Scientist: A tryptophan sits among the helices of this site on a flowering-plant chitinase, and an 88-residue minibinder lies across it.

Target sequence: MTNGFKTLGGNYNYGQADKAIGKDLIANLDLVATDPVVSFRTTIWFWMTPQGNKPSSHDVITGRWSPSAADTSAGRVPGYGVITNIINGGLECGHGQDDRVASRIEFYRRYSQILGVSPGDNLDCYNQRPFA

Starting binder: ESALEELKRRFTRFLERNGHAALIDQVSQVLEELRRRARRRDPADLEEDVFSLLIVLARIQGRSDDDESIEELAELLEEVFVVLAEDR

This is the structural model for those sequences.
């Protein structure tokens, strides 16, 4: 799920991440693949930053995202599930039950339980269409 | 003493400043669970676990639009990832 750096593939998203974290990621694609700090910072930037028609994952989990009509039509609703869709939906969402998705939900539930908070609703993306 | 114990103290200060002192022991428990999981050597799983922790902590912070608090949380979690990824 969180290997979004590999899915960025030297596209527009690398250029946006480059601006945010002060690294020349377009010129140094190996840096994303080989430096765990750069890798993690780029993931955090992506989590905080809306991309096209994708909201930021932060806006989703803090309750600040309102689905568009297109989102509603696609089954994309607020919750942990649409965050999976934002990050890796093309591979993991919209295919029905998915073991990787279920495993990540299990960890999310576990941490929510330890920290004493509800995990919320809409935890999977099994029937959500991926973002474009 | 250890890098993880230092991170726990930094999390304690963060939680106190943000009004969540009641979660100190629970956050420490999550960090120990992350440490145990990291020893199984799968960096992709560790990144996902740390990201899941970020999500839960952001939910707890809730309405915090305070860029300073979010940036501090991200820095703490980056260091968690680095420490635990470098551990093995």
């Amino acid at each position: 799920m969180t290997n979004g750096f590999k899915t960025l593939g030297g596209n527009y998203n690398y250029g946006q991440a480059d601006k945010a974290i002060g690294k020349d990621l377009i010129a140094n694609l190996d840096l994303v693949a080989t430096d765990p700090v750069v890798s993690f910072r780029t993931t955090i930037w992506f989590w905080m930053t809306p991309q096209g028609n994708k909201p930021s994952s932060h806006d989703v989990i803090t309750g600040r995202w309102s689905p568009s009509a297109a989102d509603t039509s696609a089954g994309r609703v607020p919750g942990y599930g649409v965050i999976t869709n934002i990050i890796n939906g093309g591979l993991e969402c919209g295919h029905g039950q998915d073991d990787r998705v279920a495993s990540r939900i299990e960890f999310y539930r576990r941490y929510s339980q330890i920290l004493g908070v509800s995990p919320g609703d809409n935890l999977d993306c099994y029937n959500q269409r991926p973002f474009a | 003493e250890s890098a993880l114990e230092e991170l726990k103290r930094r999390f304690t200060r963060f939680l106190e400043r943000n009004g969540h002192a009641a979660l100190i022991d629970q956050v420490s428990q999550v960090l120990e669970e992350l440490r145990r999981r990291a020893r199984r050597r799968d960096p992709a799983d560790l990144e996902e676990d740390v990201f899941s922790l970020l999500i839960v902590l952001a939910r707890i912070q809730g309405r915090s639009d305070d860029d300073e608090s979010i940036e501090e949380l991200a820095e703490l979690l980056e260091e968690v990832f680095v420490v635990l990824a470098e551990d093995r």

Colleague: That is the target's W47. All structures and outcomes here are model predictions, so experiments might show different effects on binding.

Scientist: Take binder mutations Q29M, F51L and R59Q. Q29 touches target I114, F51 meets W47 and I87, and R59 contacts I61 and hydrogen-bonds to the S118 backbone.

Colleague: The variant underperforms in silico. Q59 keeps those contacts and adds a bond to target Y108, but M29 only grazes I114 and L51 shifts to T43. Lost packing or charge may be responsible.

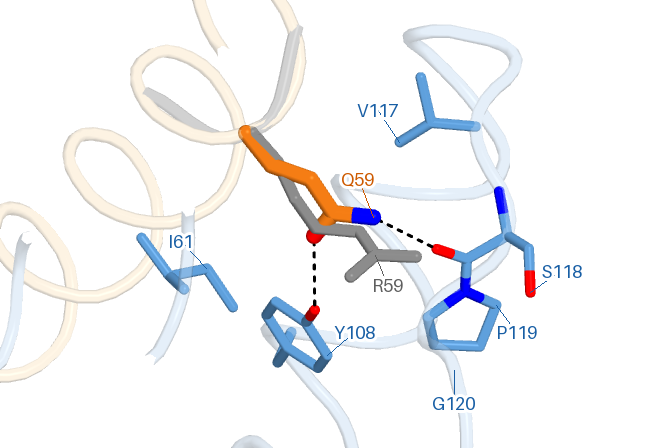
R59Q near target I61, Y108 and S118, with the old side chain gray, the new orange and target residues blue. Only one of the repeated predictions is pictured each time, with dashes for its possible hydrogen bonds; the text follows the consensus of the predictions, so the two can differ.

Scientist: What about R59H with G62Q? G62 just brushes target T62.

Colleague: That is predicted to be very harmful. Q62 rests on T62, and H59 touches target I61 and V117 without bonding to S118. Perhaps histidine lacks the reach, or the loop needs glycine's flexibility.

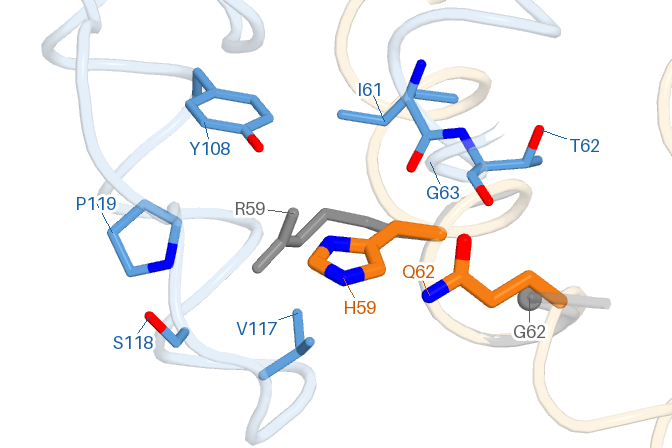
R59H and G62Q beside target I61, T62 and V117.

Scientist: And Q26N, L54H and I55T? Q26 lies against target I114 and L115, L54 against W47, and I55 against I61, Y80 and Y108.

Colleague: This outperforms the start in silico and becomes the current lead. N26 hydrogen-bonds to the target's I114 backbone, H54 adds I44, and T55 adds W47. These polar side chains may fit more closely, though none is tested alone.

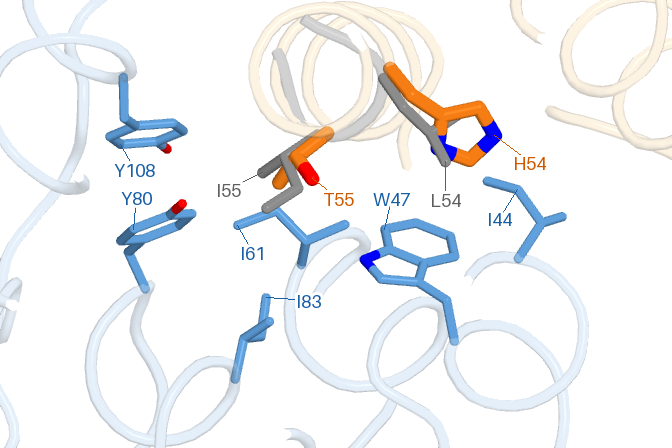
I55T and L54H among target I44, W47, I61 and Y80.

Scientist: Suppose we add R59A and E71Q. R59 still bonds to target S118, while E71 skims F5 and K6.

Colleague: The pair is predicted to be harmful. Q71 has no lasting contact, and A59 retains only target I61. Losing the long, charged side chain is the likelier cause.

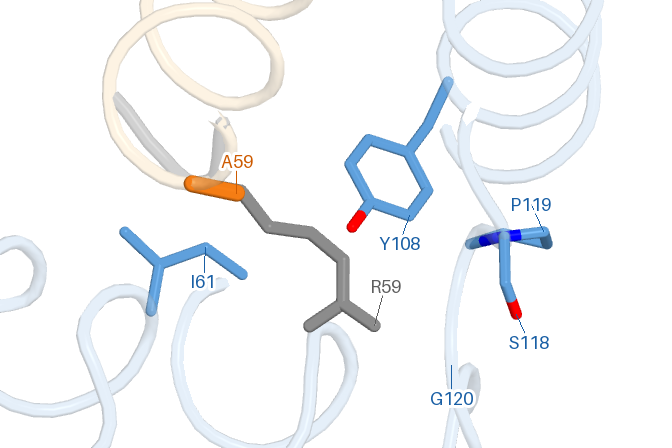
R59A near target I61 and S118.

Scientist: How about R63L with E71P? The binder's loop residue R63 hydrogen-bonds with target G63 and R64.

Colleague: They are predicted to be harmless, leaving the lead unchanged. Neither new residue holds on to the target, so those bonds look dispensable, or new ones to target Y80 and Y108 compensate.

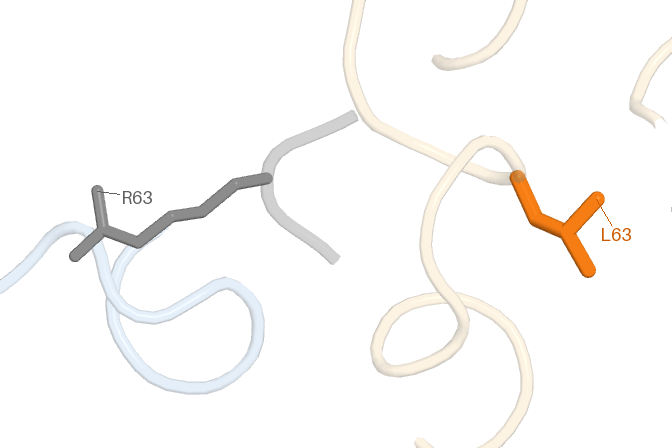
R63L, with the old binder overlaid on the new pose and no target residue near enough to draw.

Scientist: Then E68L and E78R? E68 has no regular partner, while E78 touches target F40 and forms a salt bridge with R41.

Colleague: The variant underperforms badly in silico. L68 stays unengaged, and R78 meets the same residues but puts positive charge beside R41, which probably repels it. Binder D65 also loses its links to target H58 and R64.

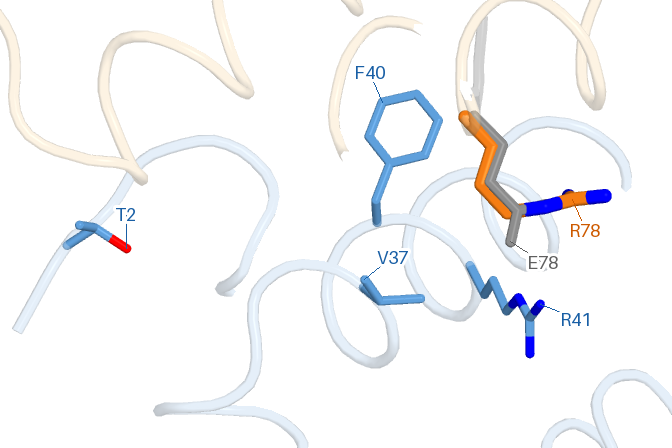
E78R next to target F40 and R41.

Scientist: Consider E48Q, A58V and R63H. E48 pairs with target R104, A58 sits on W47, and R63 holds G63 and R64.

Colleague: It ties with the current lead in silico, so none is kept. Q48 hydrogen-bonds to target R104, H63 to R64, and V58 adds I61. Neutral hydrogen bonds apparently suffice here.

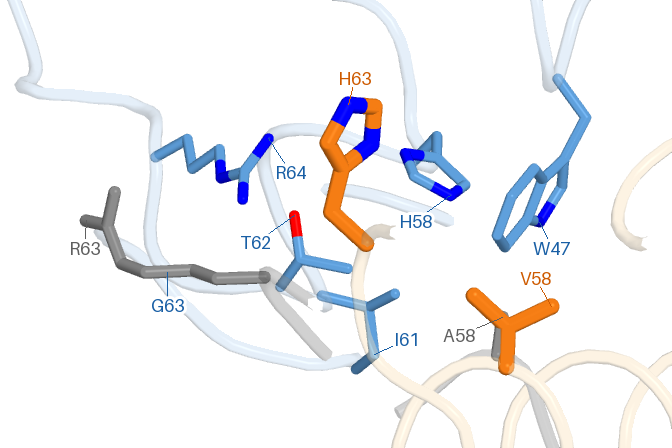
A58V and R63H near target W47, I61 and R64.

Scientist: What of N26V, Q29E and V50K? N26 bonds to the target's I114 backbone, Q29 leans on I114, and V50 on F40.

Colleague: That combination is predicted to be strongly harmful. V26 touches target I114 and L115 but cannot make the side-chain bond, E29 disengages, and K50 brings charge against F40. Binder E47 also lets go of target F40 and T43. Any of these could matter.

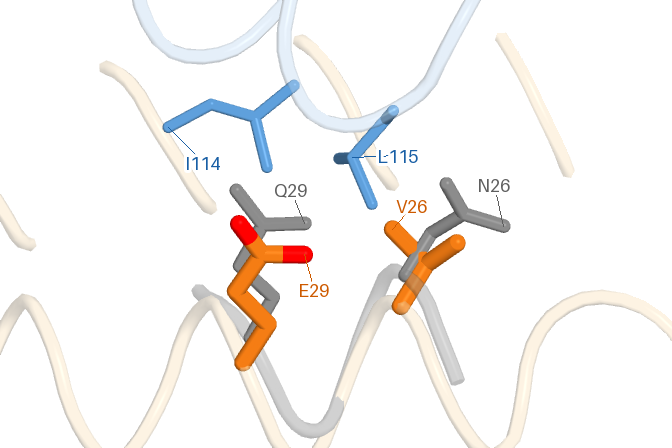
N26V and Q29E by target I114 and L115.

Scientist: And V27A, R37K and L77Y? V27 contacts target L115, R37 lies on F107, and L77 grazes F40.

Colleague: These underperform in silico. Y77 reaches target I44, but A27 nearly loses L115, and K37 leaves F107 and sits near the like-charged R110. Thinner hydrophobic packing may contribute.

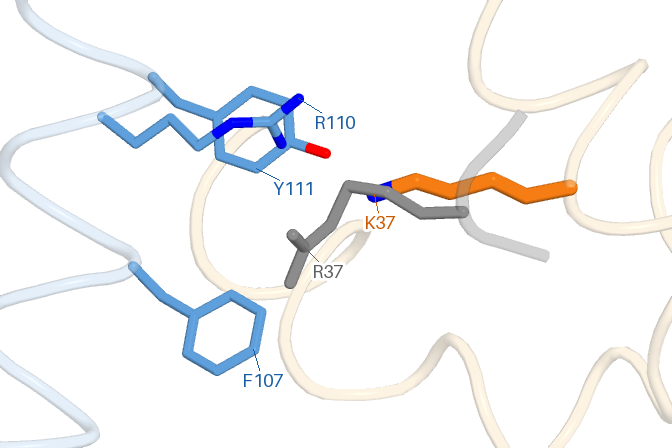
R37K near target F107 and R110.

Scientist: Try R63Y with D65K. R63 engages target G63 and R64, and D65 bonds to H58 and pairs with R64.

Colleague: The change is predicted to be harmful. Y63 only brushes target T62, and K65 scarcely reaches R64. Since leucine at 63 is tolerated, I suspect the charge reversal.

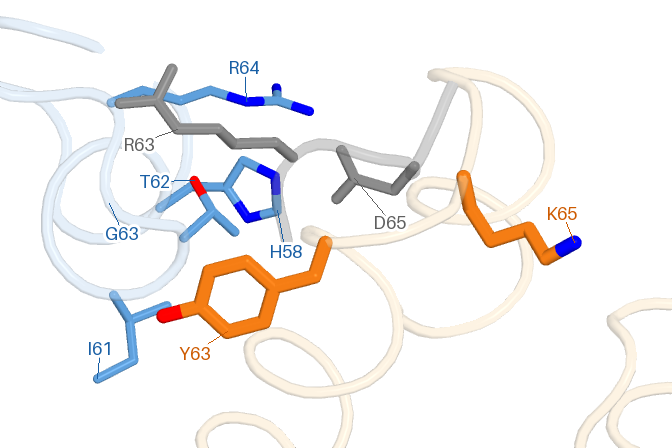
R63Y and D65K near target H58, T62 and R64.

Scientist: What about R10K, D67P and E78I? Of these, only E78 steadily contacts the target, at F40 and R41.

Colleague: They are predicted to be harmless, and the lead stands. I78 gives up the salt bridge but touches target F40, R41 and I44, while the other two remain unengaged. Hydrophobic packing seems an acceptable substitute here, unlike positive charge.

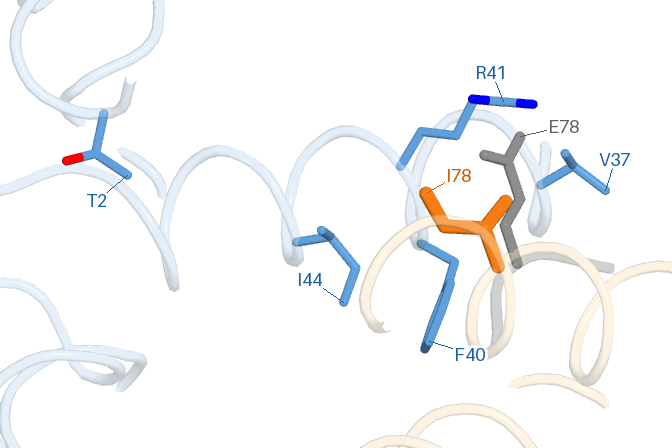
E78I among target F40, R41 and I44.

Scientist: And L23Q, R63F and E68I? L23 skims target L115, R63 meets G63 and R64, and E68 has no partner.

Colleague: In silico, this underperforms by a wide margin. The binder shifts and F63 lands on target V117, while positions 23 and 68 gain nothing. The aromatic ring may favor another pose, although both variants making E68 hydrophobic also fare badly.

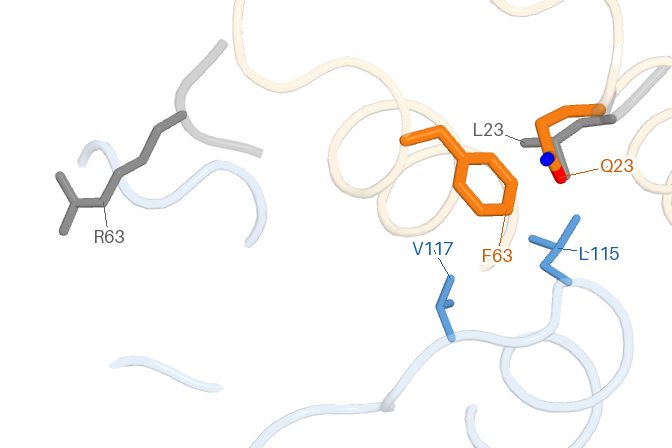
R63F and L23Q near target L115 and V117, with the old binder overlaid on the new pose.

Scientist: Take L23I and E75F, where the originals only graze target L115 and T2, respectively.

Colleague: The prediction is harmless, with no change of lead. I23 still grazes L115 and F75 finds no partner, so both positions seem peripheral.

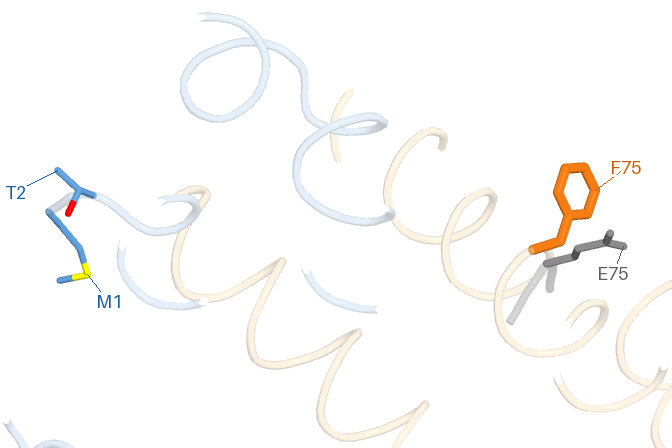
E75F near target M1 and T2.

Scientist: How about F51L with R63K? In the current lead, F51 touches target T43, I44 and W47, and R63 bonds to G63 and R64.

Colleague: The variant draws level in silico and is not kept. L51 retains only target W47, and K63 stays by G63 and R64. The aromatic ring at 51 appears unnecessary.

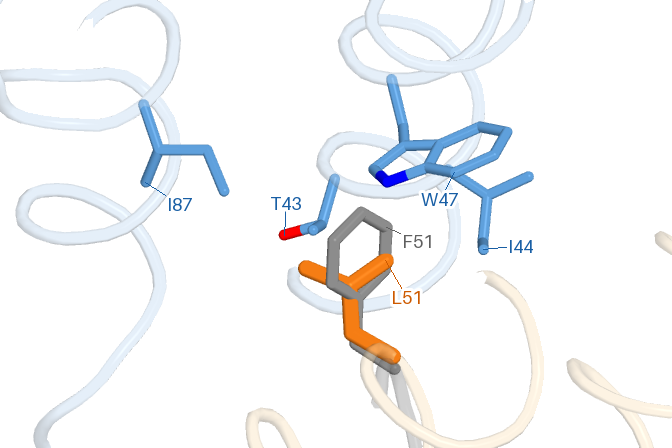
F51L near target T43, I44 and W47.

Scientist: And F51L with D49S, given that D49 rests on target F107?

Colleague: That pair is predicted to be helpful and becomes the current lead. L51 again touches target W47, while S49 contacts F107 and Y111. Binder E48 trades its salt bridge for a hydrogen bond to target S103. Removing charge beside aromatic rings probably helps, since F51L brings no gain in its other combinations.

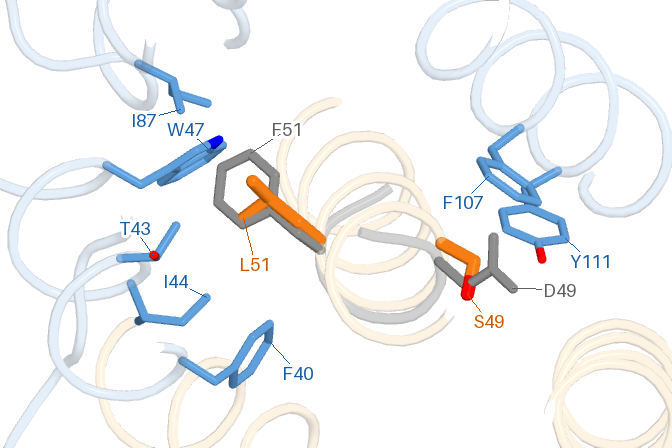
F51L and D49S near target W47, F107 and Y111.

Scientist: What about S49P and R59K? S49 touches target F107 and Y111, and R59 touches I61 and bonds to S118.

Colleague: Together they outperform the current lead in silico and replace it. P49 keeps both aromatic partners, and K59 lies along target I61 and V117 without the S118 bond. Proline may stack well against the rings, and lysine preserves length and charge, but their effects are not separated.

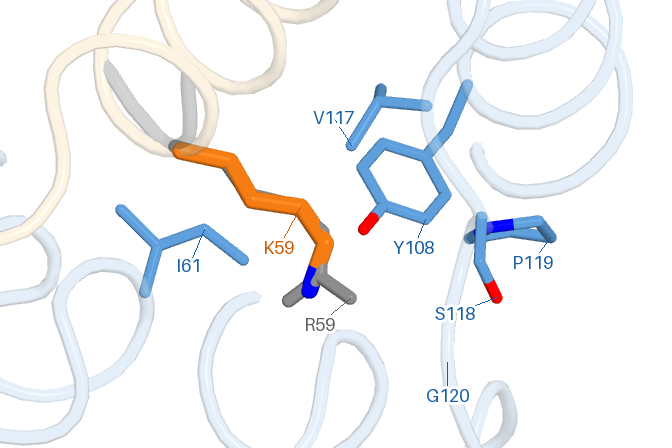
R59K beside target I61, V117 and S118.

Scientist: Consider L23I, E48R and V50T. L23 brushes target L115, E48 bonds to S103 and touches R104 and F107, and V50 meets F40.

Colleague: These are predicted to be harmless but are not adopted. R48 loses the bond yet keeps the packing, and I23 and T50 keep their partners. Charge at 48 seems unimportant, and threonine plausibly mimics valine's shape.

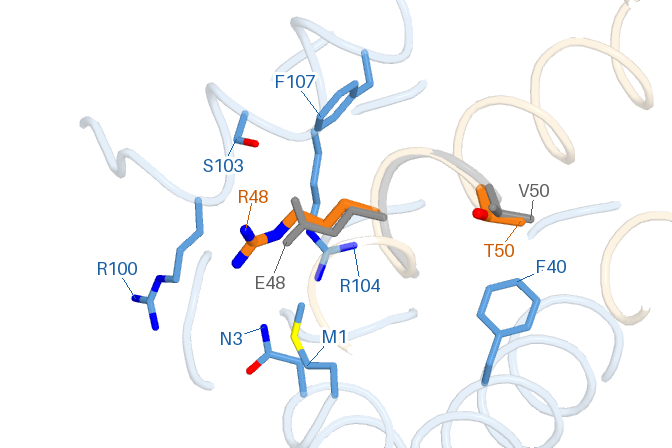
E48R and V50T near target F40, S103, R104 and F107.

Scientist: And R37G, H54A and F81M? R37 contacts target F107, H54 meets I44 and W47, and F81 covers P36, V37 and F40.

Colleague: The variant matches the lead in silico without replacing it. G37 loses contact, A54 keeps target W47, and M81 keeps P36 and F40. New packing on target F107 and Y111 may compensate, and histidine at 54 looks nonessential.

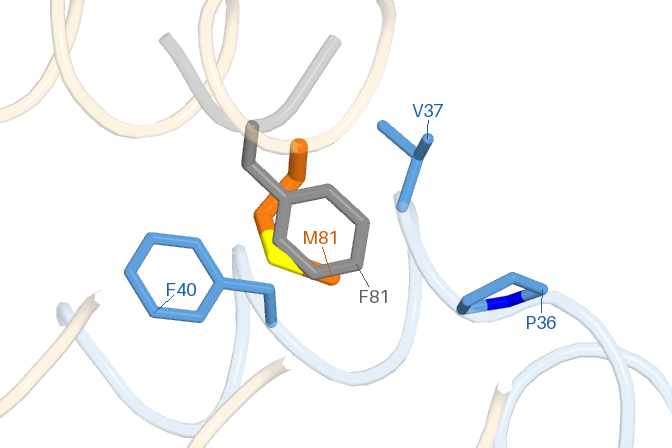
F81M beside target P36, V37 and F40.

Scientist: Which design is best overall?

Colleague: The one carrying Q26N, D49P, F51L, L54H, I55T and R59K. It far outperforms the start in silico, with a confidently predicted interface.

Final binder: ESALEELKRRFTRFLERNGHAALIDNVSQVLEELRRRARRRDPADLEEPVLSLHTVLAKIQGRSDDDESIEELAELLEEVFVVLAEDR

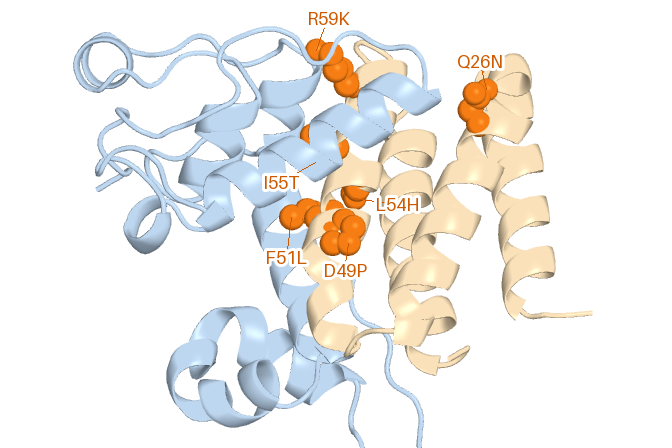
The final complex, with the target pale blue, the binder pale orange and side chains that differ from the start as orange spheres.

Scientist: So what does this target want from a binder?

Colleague: The predictions favor compact, uncharged side chains along the binder's third helix. P49, S52, L53 and V56 cover the target patch around F107 and Y111, while L51, H54, T55 and A58 surround target W47. Position 50 takes valine or threonine against target F40, and position 59 suits lysine or arginine beside target I61.

At the edges, they favor asparagine at 26 for the target's I114 backbone, aspartate at 65 for target R64, glutamate or isoleucine at 78, and a hydrophobic residue at 81. They disfavor positive charge at 50, 65 or 78, shorter side chains at 59, aromatics at 63 and hydrophobic residues at 68, though each of these appears only alongside other mutations.